The target was a TRAM domain-containing protein from Verrucomicrobiota.

Target sequence: MSPDTKVSLTIEDIAFGGEGVARLNGFVVFVPFVLPDEVVEAEITEVKKKFARARLLRVLRASPDRVAPECRYFGDCGGCQYQHVGYAAQLRIKHKQITDLFQRIGGFAGSAIEPVVPCLQQYGYRNRIMVRSQWDKFKKGLNIGFIRHDNRLVLDIEECKIAGPALNEQINRVRAEPPAKGGLKVALRVAP

Starting nanobody, numbered sequentially along the chain: QVQLVESGGSLVQPGGSLRLSCAASGRTSSIKATGWFRQAPGKEREFVAAIIFIVDYANYADSAKGRFTLSRDNTKNTVYLQMNSLKPDDTAVYYCAAIEYLESELREENYDYWGQGTQVTVSS

This is the structural model for those sequences.
């Protein structure tokens, strides 16, 4: 990508859905995988009338709430938004998002929104997922996994950290005896 | 290097209009934003307006909003400041300036290149 599209941005907030919100001299820019108060270098990838989107290139000044993600596919996989964020900070971001929403829609002046209830299990919590198959002509085999966050290609994955052990065992079985062709969706579930 | 040359400054009656031009030459592909500043006699230089090229977005000082409009002609490497409803308080030397690297805020000290200025005089 050309240096012509690189910008330095200070992240102001996290939008509903997990993208960071920054402004370029007042013009809104959305950047995924960032935290409030970080300074980042980003590349503008899409310009609309009222906003732009950017891809994170590097973090120039990190938030103390930033942590290393557990999943090696984070940043490529389309399935997770917050693995770069410490869990306590995730709860605060979600609480603020809910509070902002109720204030904007309902004007809850004088009503307190109770704190977000923590989940005891920060990974392994999903009991159903949808994996996809896609033929990769270079390796002459199927990719089994999830659509990447930035395009329509299927990322080949061996494990999903937010899926529990039973779902990951099912992923392993699909990979061991894959569908005959690409372009398929395979719903995997563990009974409640 | 980049050189900026302003033109279009003149004497005008109150309520009149002027169009200032800022023509860039040299390594013009490095320019990411262009701004206009002005300095009246005895006063500090103040921000008027700026345009960021990649997002095609202009913002204006409160004193300029509704009266001044920025536009750009990419084929001529020129940015225009259309000034309408001019007042004696608009009398100043107007400078264009350019930025090569964008940050969230475009402060005066971040402008890398400056023109020599063009005089705008609005008669009292």
């Amino acid at each position: 990508m050309s240096p012509d599209t690189k910008v330095s941005l200070t992240i102001e907030d996290i939008a509903f859905g997990g993208e960071g919100v920054a402004r370029l001299n007042g013009f809104v820019v959305f950047v995924p995988f960032v935290l409030p108060d970080e300074v980042v270098e980003a590349e503008i990838t899409e310009v609309k009338k009222k906003f732009a989107r950017a891809r994170l290139l590097r973090v120039l000044r990190a938030s103390p709430d930033r942590v290393a993600p557990e999943c090696r596919y984070f940043g490529d996989c389309g399935g997770c938004q917050y693995q770069h964020v410490g869990y306590a900070a995730q709860l605060r971001i979600k609480h603020k998002q809910i509070t902002d929403l109720f204030q904007r829609i309902g004007g809850f002046a004088g009503s307190a929104i109770e704190p977000v209830v923590p989940c005891l299990q920060q990974y392994g919590y999903r009991n159903r997922i949808m994996v996809r198959s896609q033929w990769d002509k270079f390796k002459k085999g199927l990719n089994i996994g999830f659509i990447r966050h930035d395009n329509r290609l299927v990322l080949d994955i061996e494990e999903c950290k937010i899926a529990g052990p039973a779902l990951n065992e099912q992923i392993n079985r699909v990979r061991a005896e894959p569908p005959a062709k690409g372009g398929l969706k395979v719903a995997l579930r563990v009974a409640p | 290097q980049v050189q900026l040359v302003e033109s279009g400054g003149s004497l005008v009656q109150p309520g009149g209009s002027l169009r200032l031009s800022c023509a860039a030459s040299g390594r013009t592909s490095s320019i990411k934003a262009t701004g206009w500043f002005r300095q009246a006699p005895g006063k500090e230089r103040e921000f008027v307006a700026a345009i960021i090229f990649i997002v095609d977005y202009a913002n204006y000082a409160d004193s300029a909003k509704g009266r001044f409009t920025l536009s750009r002609d990419n084929t001529k490497n020129t940015v225009y400041l259309q000034m309408n409803s001019l007042k004696p308080d608009d009398t100043a030397v107007y400078y264009c300036a350019a930025i090569e690297y964008l940050e969230s805020e475009l402060r005066e000290e971040n402008y890398d290149y400056w023109g020599q200025g063009t005089q705008v005089t609005v008669s009292s």

All structures and effects on binding described here were computed by a predictive model, and none was measured in a laboratory.

The first candidate carried I52V+V55I+N59R in the nanobody's CDR2 loop. I52 had rested on target L24, V55 on target F27 and V47, and N59 had hydrogen-bonded to target N25. Its predicted binding fell far short of the starting design's. No reliable pose emerged, perhaps because the larger side chains at 55 and 59 crowded the interface. The start remained the working design.

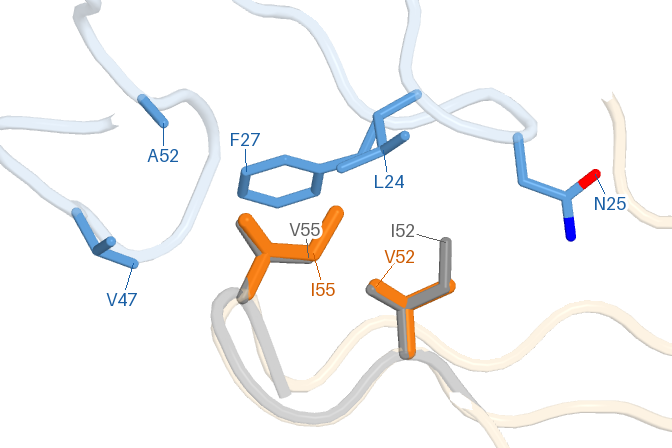
V55I and I52V overlaid on the earlier pose, with old side chains gray, new ones orange, and target residues, including L24, F27 and V47, blue. In every panel, a dashed line is a polar contact in that particular model; some don't hold up in repeat predictions, and the text doesn't count them.

K32Y+I54Q+E103R replaced a lysine salt-bridged to target D4, an isoleucine against target T5 and I44, and a glutamate grazing target S8 and L24. This candidate was predicted to bind far worse. It could not be placed with confidence; losing a charge pair and making a hydrophobic contact polar were both plausible causes.

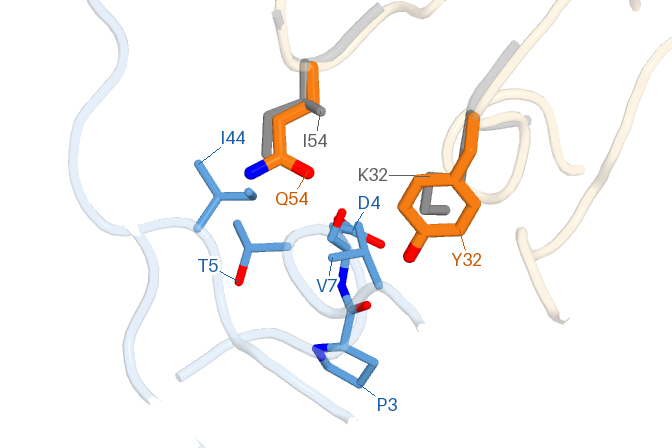
I54Q and K32Y overlaid on the earlier pose, near target D4, T5 and I44.

S29N+I52L+I54M changed a serine that brushed target D4 and the isoleucines covering target L24, T5 and I44. Modelled recognition of the target was far poorer than in the working design. The pose was uncertain, but since 52 and 54 stayed hydrophobic, side-chain shape may have mattered.

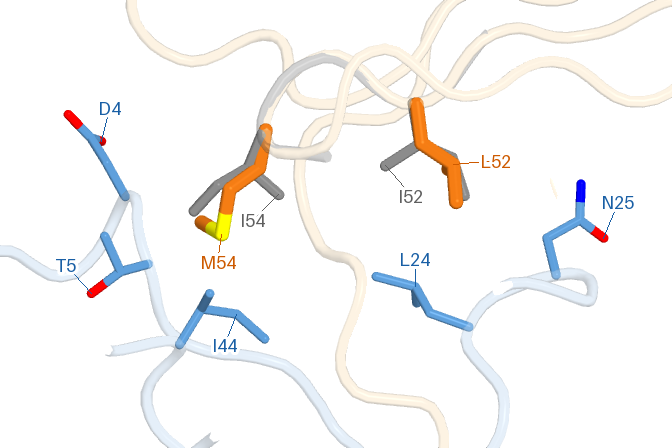
I52L and I54M overlaid on the earlier pose, near target T5, L24 and I44.

V55F+L106Q altered the valine against target F27 and V47 and the CDR3 leucine against target N25. Computed affinity turned out much lower. No convincing complex formed, possibly because a phenyl ring exceeded the space that valine had filled.

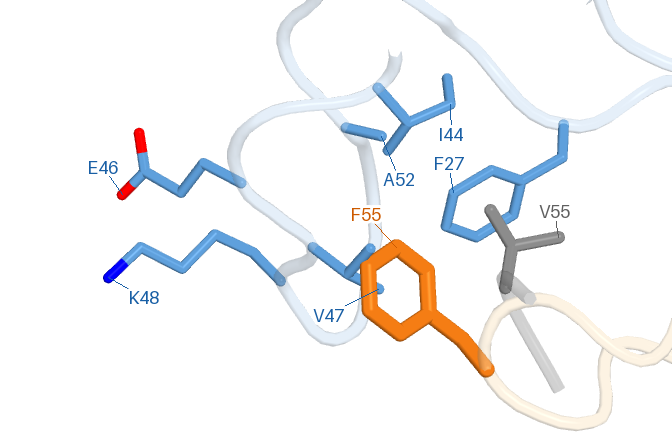
V55F overlaid on the earlier pose, near target F27 and V47.

E103Y+L106I exchanged the glutamate skimming target S8 and L24 and the leucine on target N25. In predicted binding, this candidate outperformed the working design and took its place. Y103 lay against target S8, I106 kept the N25 contact, and binder Y101 gained one with target V7. The aromatic ring probably offered a broader packing surface, although neither swap was tested alone.

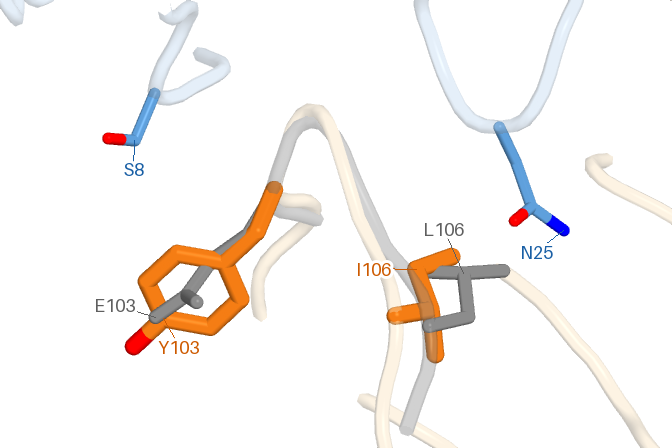
E103Y and L106I beside target S8 and N25.

Y57Q+I106V replaced a tyrosine lying on target G26 and F27 and shortened the new isoleucine at target N25. The candidate was expected to bind worse. Q57 reached only F27, V106 scarcely met N25, and binder V55 lost target V47. Both smaller side chains seemed to cover less of the target.

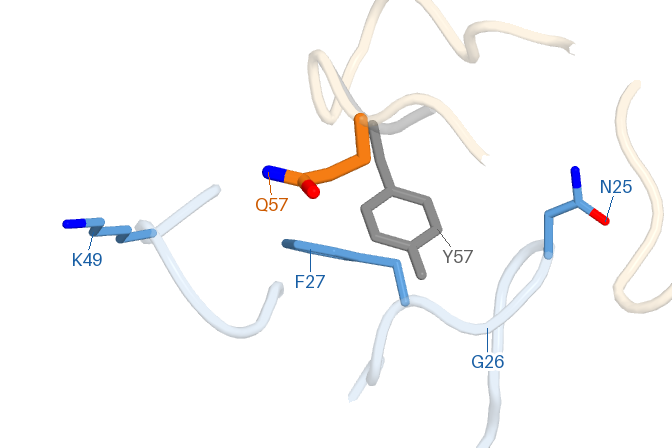
Y57Q beside target G26 and F27.

Y57W+N59S changed the same tyrosine and the asparagine bonded to target N25. Predicted recognition was about equal to that of the working design, which was retained. W57 leaned on target F27 and hydrogen-bonded to the N25 backbone, while S59 also bonded to N25. An aromatic ring and a small polar group apparently preserved both roles.

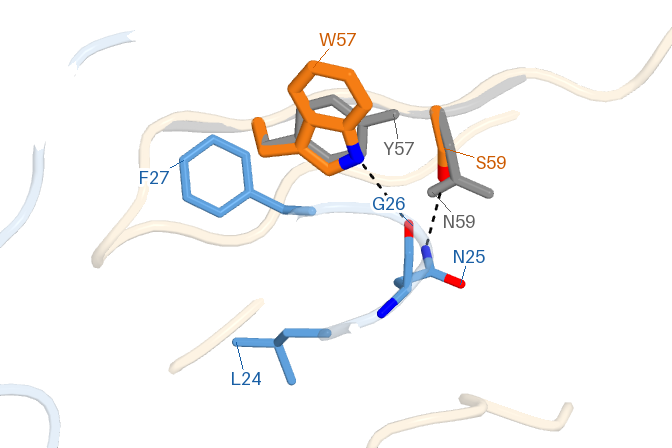
Y57W and N59S beside target N25, G26 and F27.

I52F+I54V altered two isoleucines, the first now touching target L24 and N25, the second target S2, T5 and I44. Modelled affinity came out lower. F52 lost L24 and V54 lost S2. Binder K32 regained its salt bridge and V55 shifted from target V47 to L24, but Y57 left target G26 and N59 lost its hydrogen bond. The bulky ring at 52 may have displaced its neighbours.

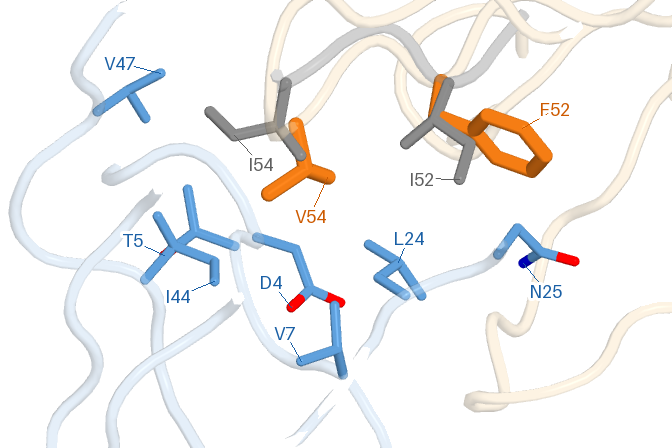
I54V and I52F beside target T5, L24, N25 and I44.

I52V+N59D+Y101K changed two partners of target N25, together with the tyrosine that lay along target K6, V7 and S8 and hydrogen-bonded to target E41. Predicted binding underperformed the working design's by a wide margin. V52 held its contacts, but D59 hardly reached N25 and K101 found no lasting partner. A flexible lysine seemed a poor substitute for the ring, even with an acidic residue nearby.

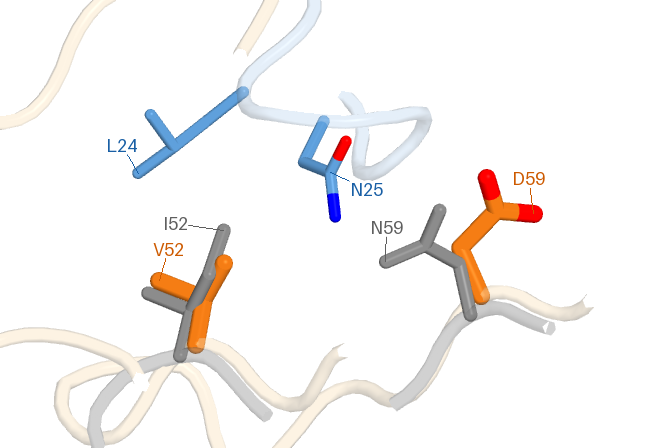
I52V and N59D beside target L24 and N25.

I54L+Y103L put leucines in place of the isoleucine on target S2, T5 and I44 and the tyrosine on target S8. This candidate was predicted to bind much more weakly. Without a dependable pose, contacts could not explain the drop or assign it to either swap.

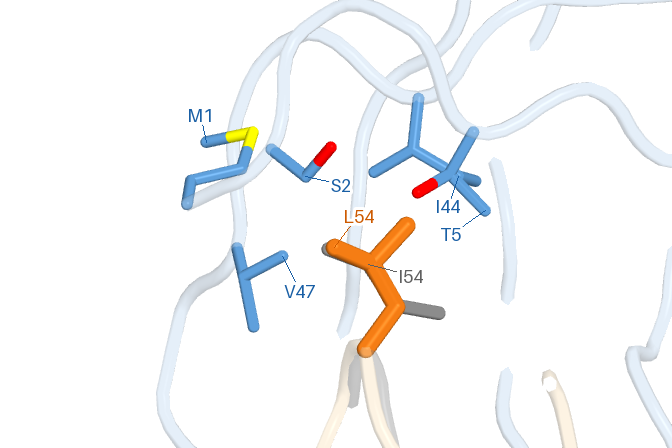
I54L overlaid on the earlier pose, near target S2, T5 and I44.

A50I+I54V enlarged an alanine that had no stable target contact and trimmed the isoleucine on target S2, T5 and I44. Computed recognition improved, and both swaps entered the working design. I50 just reached target N25 and V54 retained T5 and I44, while binder Y57 lost target G26. These modest changes did not clearly explain the gain.

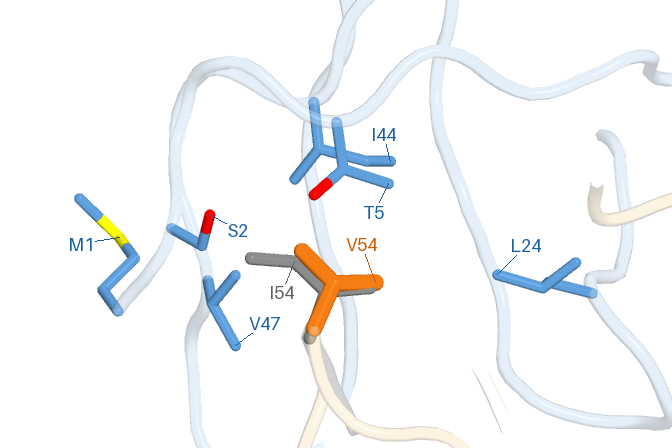
I54V beside target S2, T5 and I44.

V54I+N59G restored isoleucine where valine met target T5 and I44, and removed a side chain that by now only brushed target N25. Predicted affinity proved lower. I54 touched the same pair, and binder Y57 gained packing and a hydrogen bond at N25 while I52 lost its contact there. Glycine may have loosened the binder's backbone, or the extra methyl group at 54 may have fitted less well.

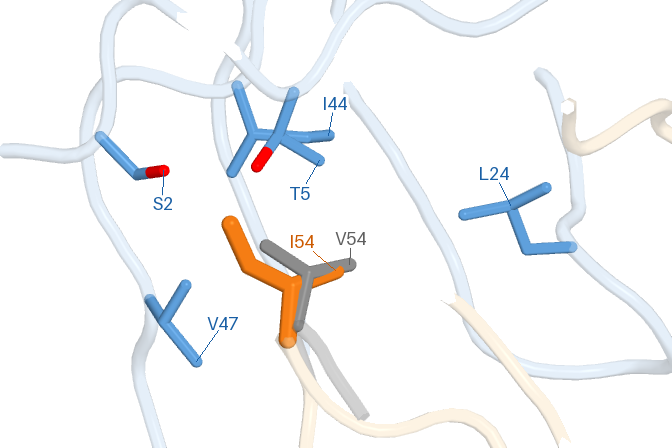
V54I beside target T5 and I44.

V55Y+Y101N+S104H replaced the valine on target F27 and V47, the tyrosine along target K6 to S8, and a serine. That serine had made backbone-to-backbone hydrogen bonds with target S8 and N25 and also bonded to the backbone of target T10 and R23. Modelled binding lagged far behind the working design's. No trustworthy pose resulted. Histidine probably could not fit serine's tight polar niche, though the other swaps could also have been responsible.

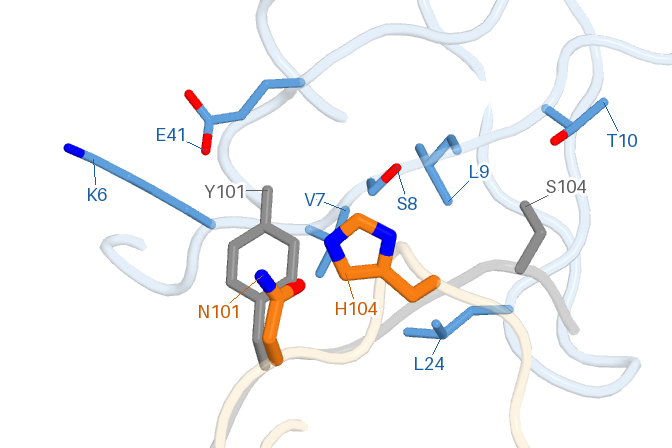
S104H and Y101N overlaid on the earlier pose, near target S8, T10 and E41.

N59Y+Y101L changed the asparagine grazing target N25 and the tyrosine spanning target K6 to S8 and E41. The candidate was expected to bind far worse. L101 made no consistent contact, Y59 still only grazed N25, and the pose moved, with binder I52 losing target N25 and L102 losing target L24. Hydrophobicity alone appeared insufficient at 101.

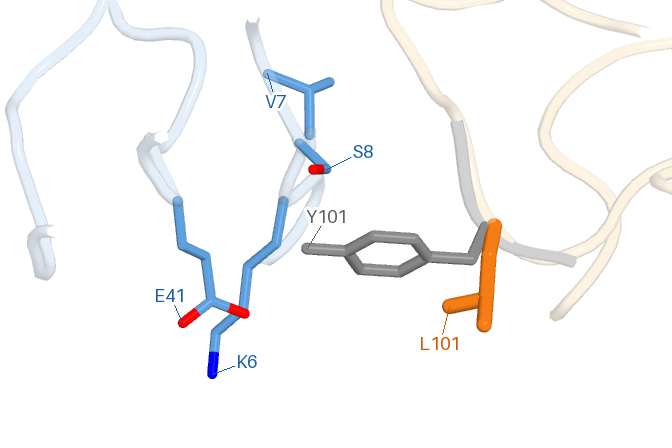
Y101L beside target K6, V7, S8 and E41.

E100R+I106Q+R107P replaced the isoleucine on target N25 and two charged CDR3 residues with no regular target partner. Predicted recognition was better, and all three swaps were carried forward. Q106 both lay against N25 and hydrogen-bonded to it, while R100 and P107 remained unengaged. Pairing two amides was a plausible benefit, but altered charge or a loop stiffened by proline might also have contributed.

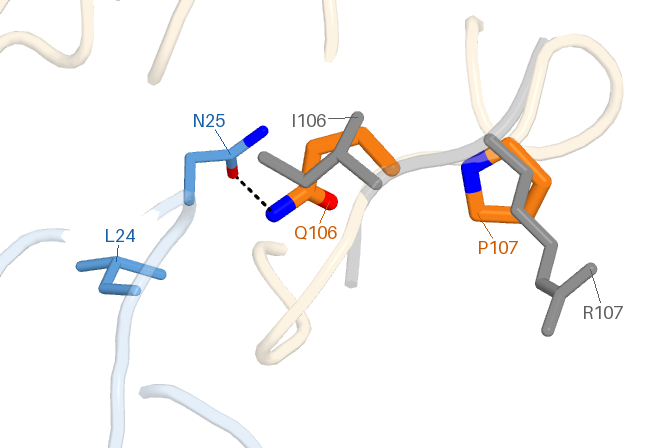
I106Q and R107P with target L24 and N25.

I50A+V54I returned two positions to their starting residues. I50 had by now settled against target N25, and V54 sat on target T5 and I44. Computed affinity turned out far lower. The binder shifted, bringing A50 to target I105 and I54 to target F16, and Y101 lost target K6. This suggested that I50 and V54, as a pair, helped seat this version of the nanobody.

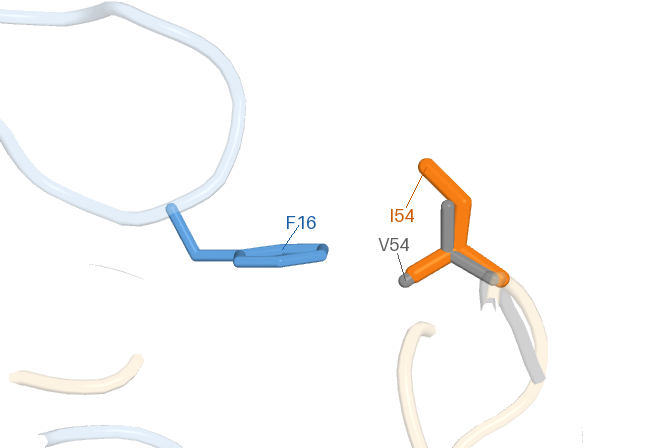
V54I beside target F16, with the old binder overlaid on the new pose.

Y57G+L102G removed the ring on target F27 and the side chain of a leucine that touched target V7 and L24 and paired its backbone with target S8. Predicted binding greatly underperformed the working design's. The candidate had no well-defined pose, probably because glycines gave up hydrophobic packing and made both loops more flexible.

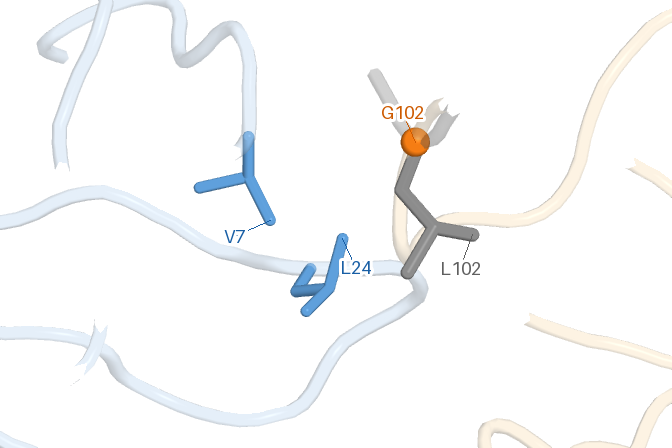
L102G overlaid on the earlier pose, near target V7 and L24.

V54L+Y101M exchanged the valine on target T5 and I44 and the tyrosine engaging target K6 to S8 and E41. This candidate was modelled as binding far worse. L54 kept valine's contacts and binder K32 reached target D4, but M101 had no settled partner. As with lysine and leucine at 101, the missing ring and hydroxyl were the likelier cause.

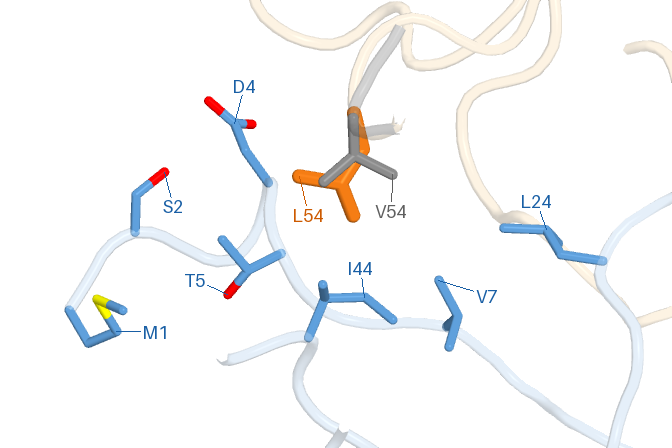
V54L beside target T5 and I44.

The best design overall combined E103Y+L106I, A50I+I54V and E100R+I106Q+R107P, with glutamine superseding isoleucine at 106. It was predicted to bind far better than the start, through a confidently modelled interface.

Final sequence: QVQLVESGGSLVQPGGSLRLSCAASGRTSSIKATGWFRQAPGKEREFVAIIIFVVDYANYADSAKGRFTLSRDNTKNTVYLQMNSLKPDDTAVYYCAAIRYLYSEQPEENYDYWGQGTQVTVSS

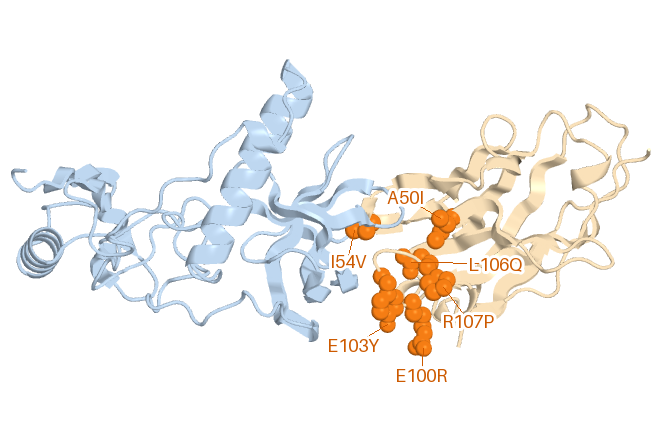
The whole final complex, with the target pale blue, the binder pale orange and side chains that differ from the start as orange spheres.

The predictions favored a CDR3 fitted closely to the target strand around S8. It used tyrosine at 101 to cover target K6 to S8 and bond to E41, leucine at 102 against target V7 and L24, tyrosine at 103 on target S8, and a small serine at 104 bonded to the target backbone. In CDR2 they favored compact, branched hydrophobic residues: I52 on target L24, V54 on target T5 and I44, and V55 on target F27 and V47, with an aromatic ring at 57 also meeting F27. Target N25 was best served by packing from binder I50 and I52 and hydrogen bonds from a small polar residue at 59 and glutamine at 106.

The predictions disfavored replacing Y101, placing large rings at 52, 55 or 104, and introducing glycine at 57, 59 or 102. Because every candidate combined swaps, each single-position preference remained an inference, with the case for Y101 the most consistent.